# Designing a minibinder against a MaoC-like protein

The target was a MaoC-like domain-containing protein from Actinomycetes: MTTMLSPAVGDSLPEFTRTTDFAHWNRYAAVNDEFVPIHMDEEAGRAAGYSGAFGMGNLQWAYLHNLVRDWLGGAGRIVSLRCQFRAVNTRGMTVCARGTVTAVRVEDGVRLVDLDVWTEDQDGNQIAPGKAVVELD

The starting design was an 83-residue minibinder: NYFFFFFFDEDDDSLWLSFESPPPSGGNPLEEAEQNLEDIRENYRNVYKKIKSPRLKALLEELYKEIAAFYESEIRRLRKQQQ

The two are predicted to dock like this:
């Protein structure tokens, strides 16, 4: 199966949207580009003392990861992902992760794509802005 | 190896989490995981001291606990592979 990705500067990534009731959802760094299901294990989360507000800041990073992963598919890997956590979060919000391609480049024969990424609430207020770099196969 | 780190920008009172997936180094994966855990512990303590907002301190603590648990799980896995 051939995965075709032909990014250009200015392209928008497909939107990723979730309601914050996914607080049990958490991802470790997507090691080897796989979902790590440990934080979908509600029993482990309750054993660690977490509530429904579990990992709110981590959820913003995870949403940005999923935004990039879903767009990238099998076409490559995530080299880096960073985001800022702003002081203001409200519970029960709908969070939308968005992104744009800011550069497409080749370094030492490796195709790289730079992304601006961010999360917004339902009113368009920015929550967690960030950046990512991916490598294309 | 994969590694995380925090930094706090005092100019705008913002907390950042960064993830990097560098090319394989050829080093010992267990030793690298142990070093990453020690590094994130020290990084956490240093950043915690810079934050004034109680909400951001709580957020940093939540993120740190998740990252530390990830490295601890990796250390356990790698030790079993060496037995």
């Amino acid at each position: 199966m051939t995965t075709m990705l032909s990014p250009a500067v200015g392209d928008s990534l497909p939107e990723f949207t979730r309601t914050t009731d996914f607080a049990h959802w958490n991802r470790y760094a997507a090691v080897n580009d796989e979902f790590v299901p440990i934080h979908m294990d509600e029993e482990a989360g309750r054993a660690a003392g977490y509530s429904g507000a579990f990992g709110m800041g981590n959820l913003q990073w995870a949403y940005l990861h999923n935004l990039v992963r879903d767009w990238l598919g099998g076409a490559g890997r995530i080299v880096s992902l960073r985001c800022q956590f702003r002081a203001v979060n409200t519970r029960g919000m709908t969070v939308c992760a968005r992104g744009t391609v800011t550069a497409v480049r080749v370094e030492d024969g490796v195709r790289l794509v730079d992304l601006d990424v961010w999360t917004e609430d339902q009113d368009g207020n920015q929550i967690a802005p960030g950046k990512a770099v991916v490598e294309l196969d | 190896n994969y590694f995380f780190f925090f930094f706090f920008d005092e100019d705008d009172d913002s907390l950042w989490l960064s993830f990097e997936s560098p090319p394989p180094s050829g080093g010992n994966p267990l030793e690298e995981a142990e070093q990453n855990l020690e590094d994130i512990r020290e990084n956490y303590r240093n950043v915690y001291k810079k934050i004034k907002s109680p909400r951001l301190k709580a957020l940093l603590e939540e993120l740190y606990k998740e990252i530390a648990a990830f490295y601890e799980s990796e250390i356990r896995r790698l030790r079993k592979q060496q037995q």

Every structure here was modeled, and every verdict on binding is a prediction drawn from the modeled interface, not a measurement.

The binder's second strand paired with a target strand, making backbone hydrogen bonds to target Val79, Leu81, Cys83 and Phe85. Binder Phe4, Leu17 and Phe19 gathered around target Trp61, on an adjacent helix, while leucines from the binder's second helix covered target Phe85. Below, residues belong to the binder unless marked as the target's.

## Arg55 to Glu and Glu62 to Asp

On the second helix, Arg55 sat near another positive charge, target Arg91, while Glu62 grazed target Gly55. The two mutations were predicted to improve binding, and this variant became the current lead. Glu55 formed a salt bridge with target Arg91, plausibly turning repulsion into attraction, while Asp62 stayed peripheral. Asp12 also gained a salt bridge to target Arg86. Neither mutation was tested alone.

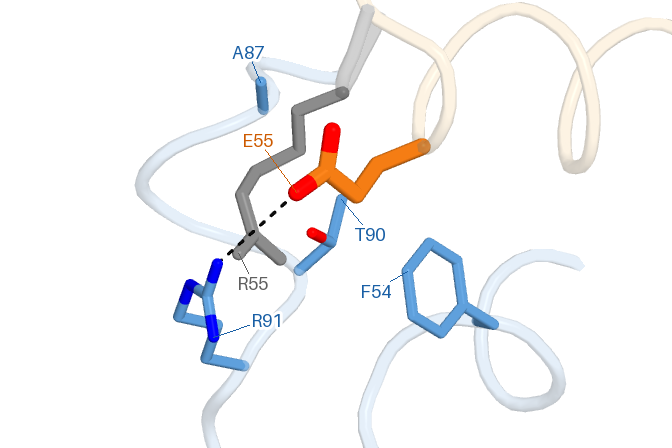
Arg55 to Glu near target Arg91, with the old side chain gray, the new one orange and target residues blue. Dashes in these pictures mark polar contacts in a single prediction; some don't hold up in repeat predictions, and the text doesn't count them.

## Trp16 to Phe and Phe19 to Met

On the pairing strand, Trp16 lay across target Arg82, Cys83 and Gln84, and Phe19 met target Trp61 and Ser80. Predicted binding hardly changed, so the current lead stayed. Phe16 still reached target Arg82 and Gln84, and Met19 touched target Trp61 and Phe35, suggesting that both hydrophobic replacements preserved enough packing.

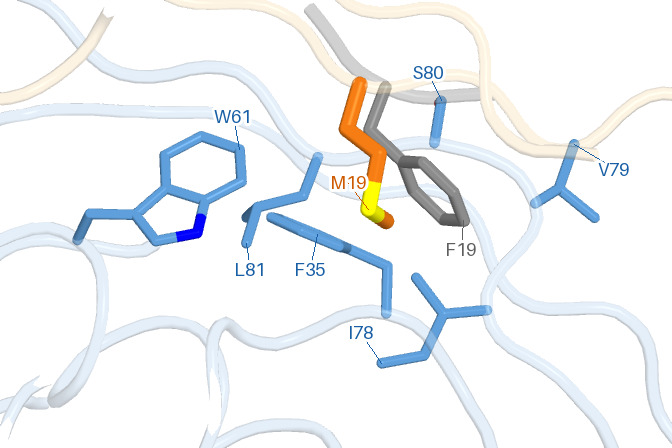
Phe19 to Met beside target Phe35, Trp61 and Leu81.

## Phe19 to Met and Lys65 to Arg

Phe19 rested against target Trp61, whereas helical Lys65 had no lasting partner. This variant matched the current lead in silico and was set aside. Met19 kept the tryptophan contact and the backbone bond to target Leu81, and Arg65 remained unengaged, so the central chemistry was little altered.

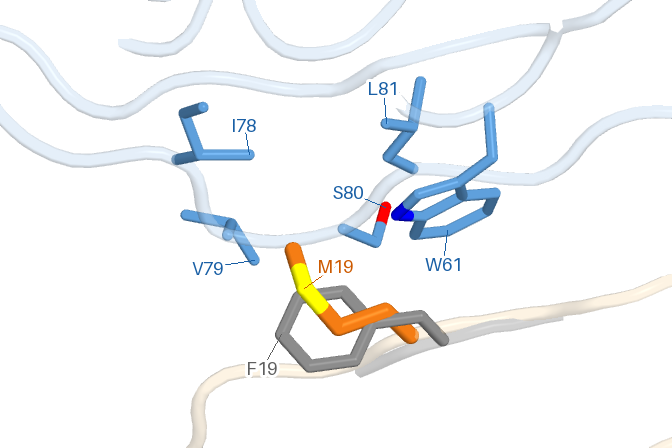
Phe19 to Met with target Trp61 and Ile78 through Leu81.

## Asp62 to Asn and Glu66 to Arg

Of these two helical acids, Asp62 brushed target Phe54 and Asn58, and Glu66 lay against target Ile38 and His39. The calculation showed no real preference, and neither mutation was kept. Asn62 stayed marginal and Arg66 reached target Met40. Negative charge was apparently dispensable here.

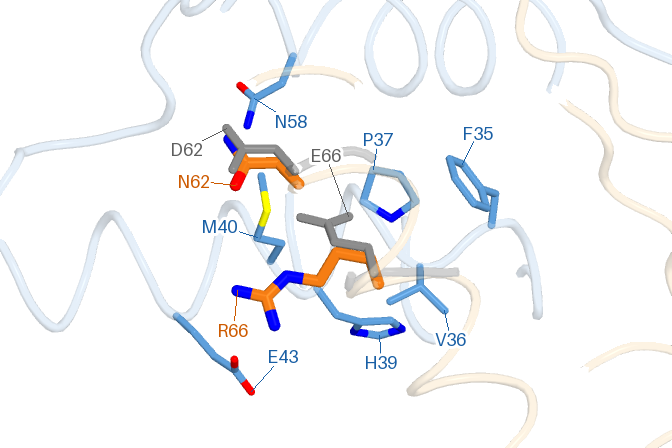
Glu66 to Arg and Asp62 to Asn near target His39, Met40 and Asn58.

## Trp16 to Phe and Leu56 to Phe

Trp16 covered target Arg82 through Gln84, and helical Leu56 covered target Phe85 through Ala87. The pair was predicted to impair binding and was dropped. Phe56 kept the same neighbors, but the binder shifted, Phe16 held only target Gln84, and Asp12 lost its salt bridge. Since Phe16 had been tolerated earlier, extra bulk at position 56 was the likelier cause.

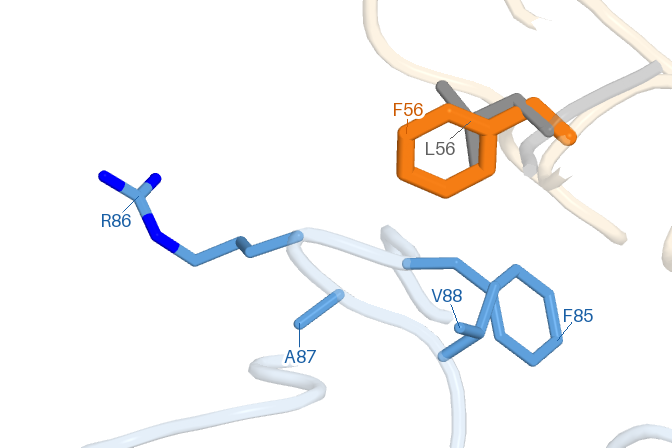
Leu56 to Phe against target Phe85 through Val88.

## Glu55 to Gln, Ala58 to Leu and Ile67 to Pro

Glu55 paired with target Arg91, while Ala58 and Ile67, on the same helix, made no consistent target contact. A large predicted loss ruled this variant out. The binder moved, carrying Gln55 over to target Gly49 and Tyr50. Proline lacks the backbone hydrogen that a helix needs and may have distorted this one, although the lost charge or the larger Leu58 could have contributed.

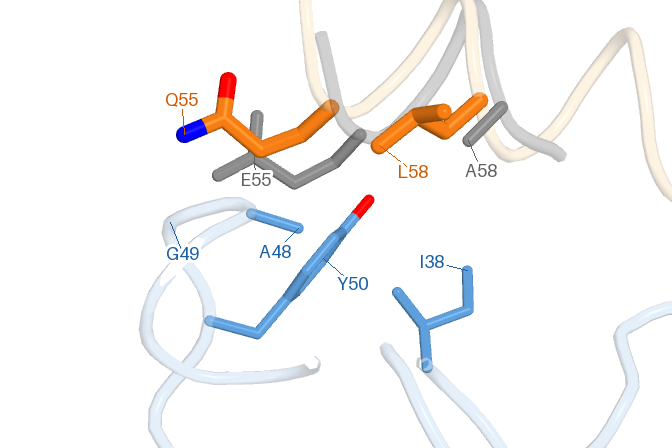
Glu55 to Gln and Ala58 to Leu near target Ile38 and Tyr50, with the old binder overlaid on the new pose.

## Phe19 to Gln, Leu63 to Thr and Ile67 to Val

Phe19 contacted target Trp61, helical Leu63 contacted target Asn58 and Phe85, and Ile67 had no regular target partner. The calculation strongly disfavored the variant, which was discarded. In the displaced binder, Gln19 only skimmed the target strand, Thr63 met target Asn26 and Arg27, and Val67 met target Ala30 and Val31. Making two hydrophobic contacts polar probably undermined the original fit.

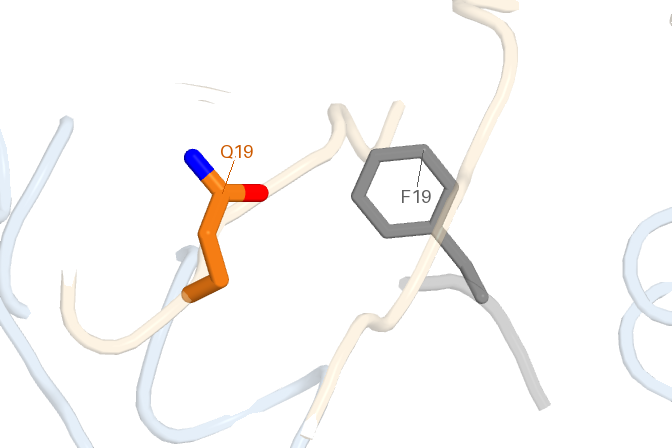
Phe19 to Gln, with the old binder overlaid on the new pose and no target residue near enough to draw.

## Leu59 to Met and Leu63 to Lys

Both helical leucines touched target Phe85, with Leu59 also on target Gly57 and Leu63 on target Asn58. Replacing them was predicted to diminish binding sharply, so they stayed. The pose changed, and although Met59 still reached target Phe85, Lys63 did not. A charged group likely suited this aromatic patch poorly.

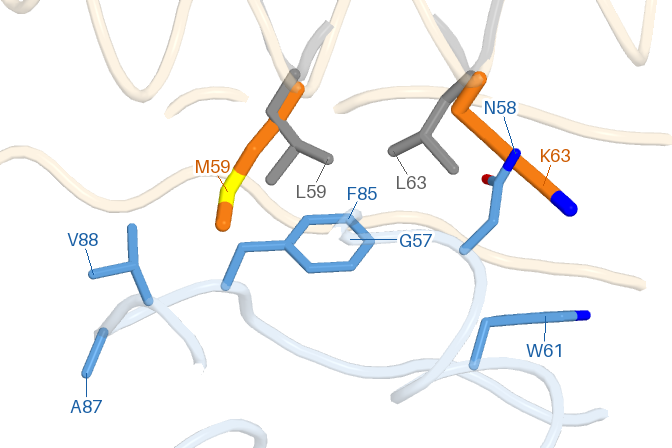
Leu59 to Met and Leu63 to Lys near target Asn58 and Phe85, with the old binder overlaid on the new pose.

## Leu15 to Ser, Ser21 to Leu and Asp62 to Asn

Toward opposite ends of the pairing strand, Leu15 held target Phe85 through backbone and side chain, and Ser21 hydrogen-bonded to target Arg77 and Val79. Asp62 grazed target Phe54 and Asn58. The variant underperformed severely in silico and was rejected. It could not be placed reliably on the target, so no new contacts could explain the result. Disturbing both ends of the strand was a plausible cause, as Asn62 had been tolerated before.

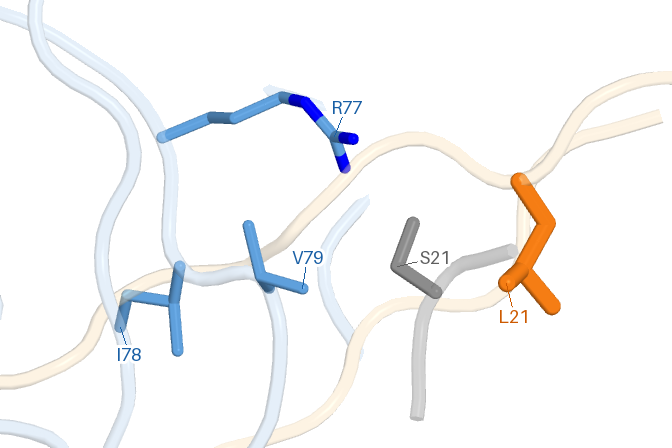
Ser21 to Leu near target Arg77 through Val79, with the variant overlaid on the earlier pose.

## Ser18 to Thr and Glu66 to Asn

Ser18, midway along the pairing strand, lightly touched target Trp61, Leu81 and Arg82, while Glu66 met target Ile38 and His39. The prediction was essentially level, leaving the current lead in place. Thr18 settled against target Arg82, Asn66 made only glancing contacts, and the Glu55 salt bridge disappeared. Small gains and losses may have canceled.

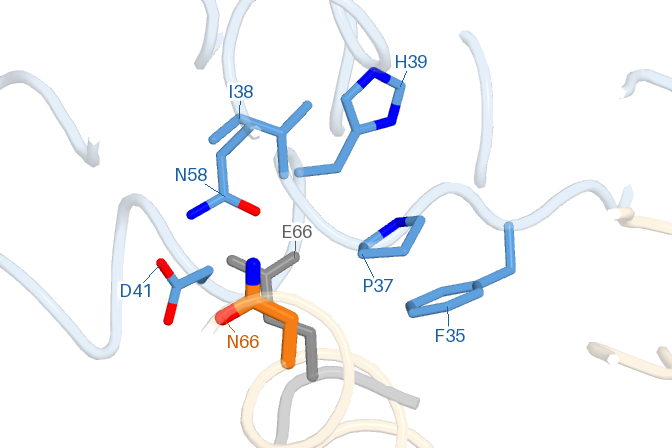
Glu66 to Asn near target Phe35, Ile38, His39 and Asn58.

## Leu63 to Arg and Glu66 to Leu

Leu63 sat against target Asn58 and Phe85, and Glu66 against target Ile38 and His39. These mutations were disfavored by the calculation and not retained. Arg63 kept both neighbors, Leu66 moved to target Met40 and Ala44, and Tyr2 lost a hydrogen bond to target Asp33. As with lysine, placing charge beside target Phe85 may have been costly, even with contact preserved.

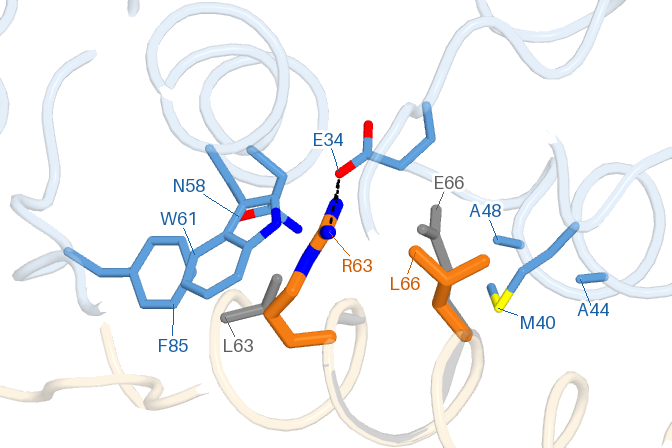
Glu66 to Leu and Leu63 to Arg near target Met40, Asn58 and Phe85, with the old binder overlaid on the new pose.

## Tyr2 to Phe and Leu15 to Pro

From a loop, Tyr2 hydrogen-bonded to the backbone of target Asp33 and Glu34, while Leu15 engaged target Phe85. The result was a predicted loss, and the current lead stood. The binder shifted, and Phe2, lacking the hydroxyl, disengaged. Pro15 kept a backbone bond to target Phe85 but lost the packing, and its ring may have strained the strand. Either mutation could have been responsible.

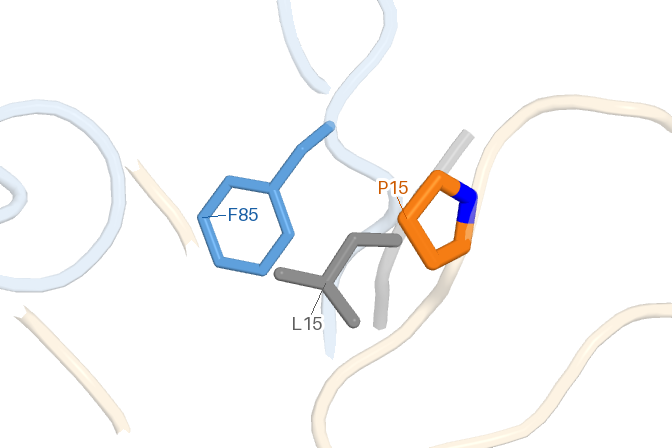
Leu15 to Pro beside target Phe85.

## Glu20 to Asp and Glu55 to Arg

Glu20, on the pairing strand, skimmed target Val79 and Ser80, and Glu55 bridged to target Arg91. This variant underperformed the current lead in silico and was dropped. Asp20 kept the same faint contacts, while Arg55 lay against target Val88 in a shifted pose lacking the Asp12 salt bridge. Restoring positive charge near target Arg91 was the likely liability.

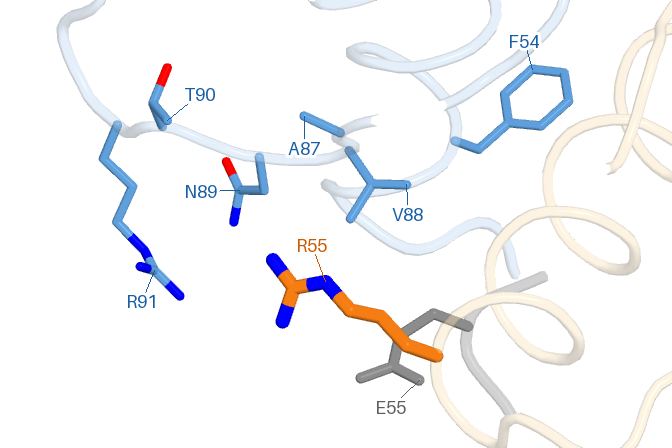
Glu55 to Arg near target Val88 and Arg91.

## Leu17 to Val, Phe19 to Asn and Ser53 to Glu

Leu17 and Phe19 both pressed against target Trp61, and loop residue Ser53 brushed target Ala87. The mutations were predicted to impair binding greatly, and none was kept. Yet Val17 and Asn19 retained their backbone bonds and tryptophan contacts, and Asn19 added a hydrogen bond to target His65. Although the Glu55 salt bridge was lost, the contacts did not explain so large a drop. Poorer hydrophobic burial of target Trp61 was one possibility.

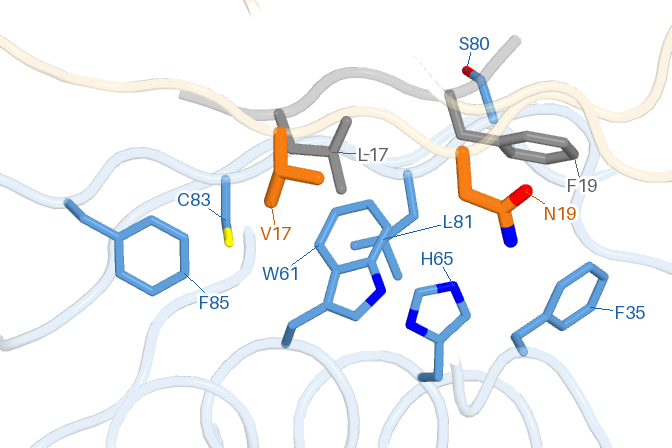
Phe19 to Asn and Leu17 to Val around target Trp61, His65 and Phe85.

## Phe7 to Gln, Phe19 to Met and Glu66 to Asn

Phe7, on the first strand, had no stable target contact, Phe19 touched target Trp61 and Ser80, and Glu66 touched target Ile38 and His39. The combination was predicted to boost binding and became the current lead. Gln7 grazed target Arg82, Met19 stayed on target Trp61, and Asn66 hydrogen-bonded to target Asn58, although the Glu55 salt bridge and the Tyr2 bond to target Asp33 lapsed. The new hydrogen bond may have helped, but Met19 and Asn66 had each appeared in neutral variants, so no single mutation could be credited.

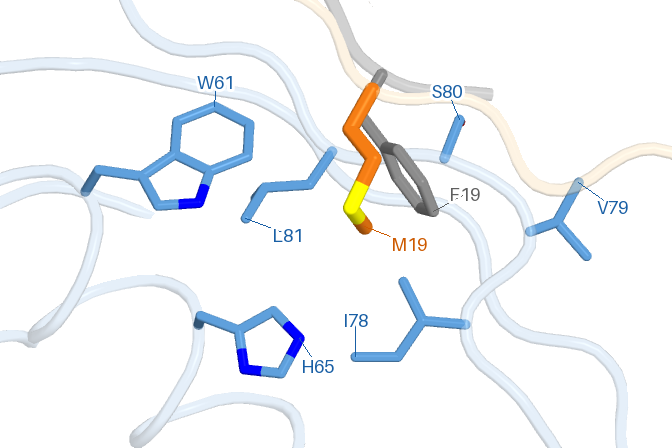
Phe19 to Met beside target Trp61, His65 and Leu81.

## Ser18 to Val and Met19 to Leu

Ser18 made faint contact with target Trp61, Leu81 and Arg82, and Met19 leaned on target Trp61. Predicted binding held steady, and the variant was not adopted. Val18 packed against target Arg82, Leu19 reproduced methionine's contacts, and the Glu55 salt bridge returned. Position 19 appeared to need a sizable hydrophobic group more than a particular shape.

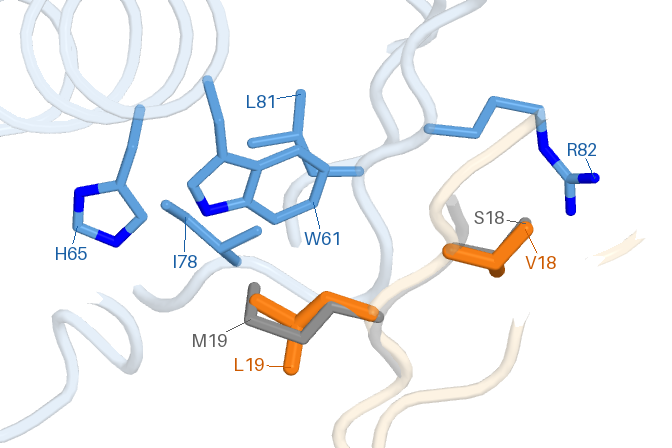
Met19 to Leu and Ser18 to Val near target Trp61 and Arg82.

## Asp13 to Glu, Trp16 to Phe and Lys65 to Arg

Trp16 spanned target Arg82 through Gln84, whereas Asp13, on the same strand, and Lys65 lacked persistent partners. The calculation rated this variant about equal to the current lead, which was retained. Phe16 kept target Arg82 and Gln84, Glu13 brushed target Phe85 through Ala87, and Arg65 stayed free. These conservative exchanges probably altered too little to matter, despite a new hydrogen bond from Ser18 to target Arg82.

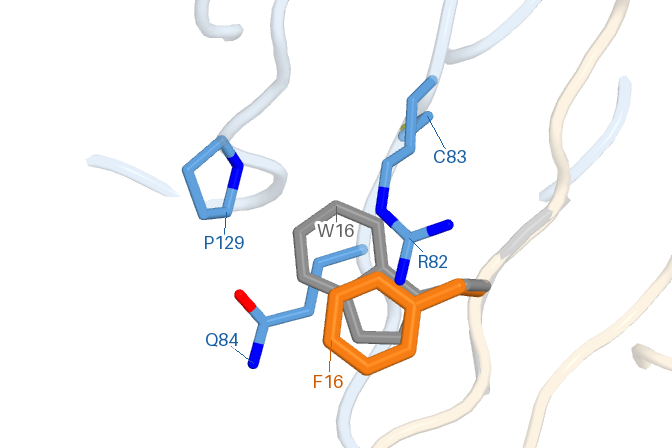
Trp16 to Phe over target Arg82, Cys83 and Gln84.

## Asp12 to Glu and Ser21 to Ala

Loop residue Asp12 formed a salt bridge with target Arg86, and Ser21 hydrogen-bonded to target Arg77 and Val79. Neither a gain nor a loss was predicted, so the current lead remained. Glu12 preserved the salt bridge and bonded to target Gln84. Ala21 gave up target Arg77 but kept the backbone bond to target Val79, suggesting that the serine hydroxyl was expendable in this setting.

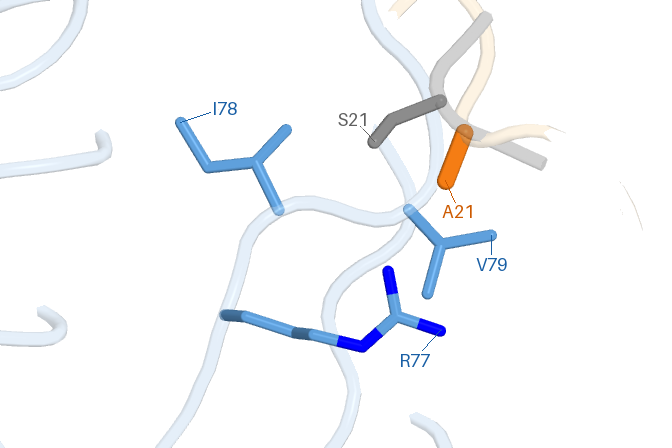
Ser21 to Ala beside target Arg77 through Val79.

## Asp13 to Lys and Leu17 to Phe

Asp13 had no settled partner, while Leu17 touched target Trp61 and shared a backbone bond with target Cys83. The pair was predicted to diminish binding and was discarded. Lys13 stayed unengaged and Phe17 kept leucine's contacts, but Phe4 parted from target Trp61 and Leu63 from target Phe85. The larger ring may have crowded its neighbors, though the charge reversal could also have mattered.

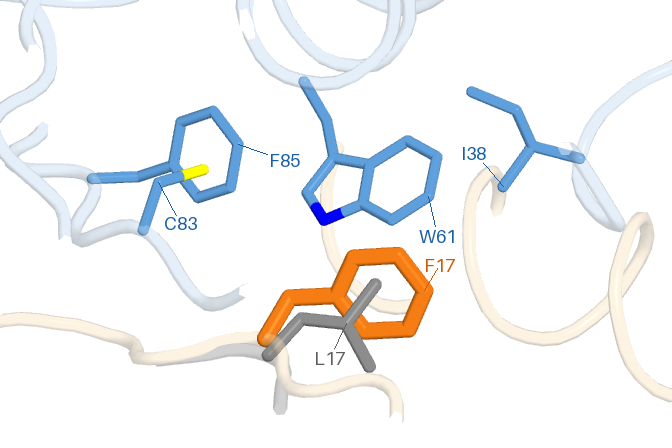
Leu17 to Phe among target Trp61, Cys83 and Phe85.

## What the target wants from a binder

The best design, predicted to bind far better than the start, was: NYFFFFQFDEDDDSLWLSMESPPPSGGNPLEEAEQNLEDIRENYRNVYKKIKSPELKALLEDLYKNIAAFYESEIRRLRKQQQ

It carried Phe7 to Gln, Phe19 to Met, Arg55 to Glu, Glu62 to Asp and Glu66 to Asn.

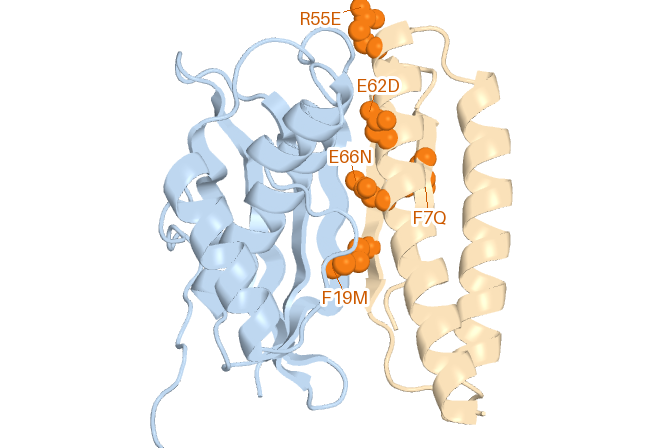
The final complex, with the target pale blue, the binder pale orange and side chains that differ from the start as orange spheres.

The predictions favored a binder strand whose positions 15, 17, 19 and 21 paired with the backbone of target Phe85, Cys83, Leu81 and Val79. Around target Trp61, the favored designs held Phe4, Leu17 and a hydrophobic residue at 19, whether Phe, Met or Leu. They kept leucines at 15, 56, 59 and 63 around target Phe85, and Trp or Phe at 16 over the target strand.

At the rim, the predictions favored an acid at 12 for target Arg86, Glu over Arg at 55 near target Arg91, and Asn66 facing target Asn58 when combined with Gln7 and Met19. Positions 18, 62 and 65 tolerated modest changes.

The features to avoid, each inferred from variants with several mutations, were polar residues at 15, 19 or 63, positive charge at 55 or 63, added bulk at 17, 21 or 56, and proline within the pairing strand or the contacting helix.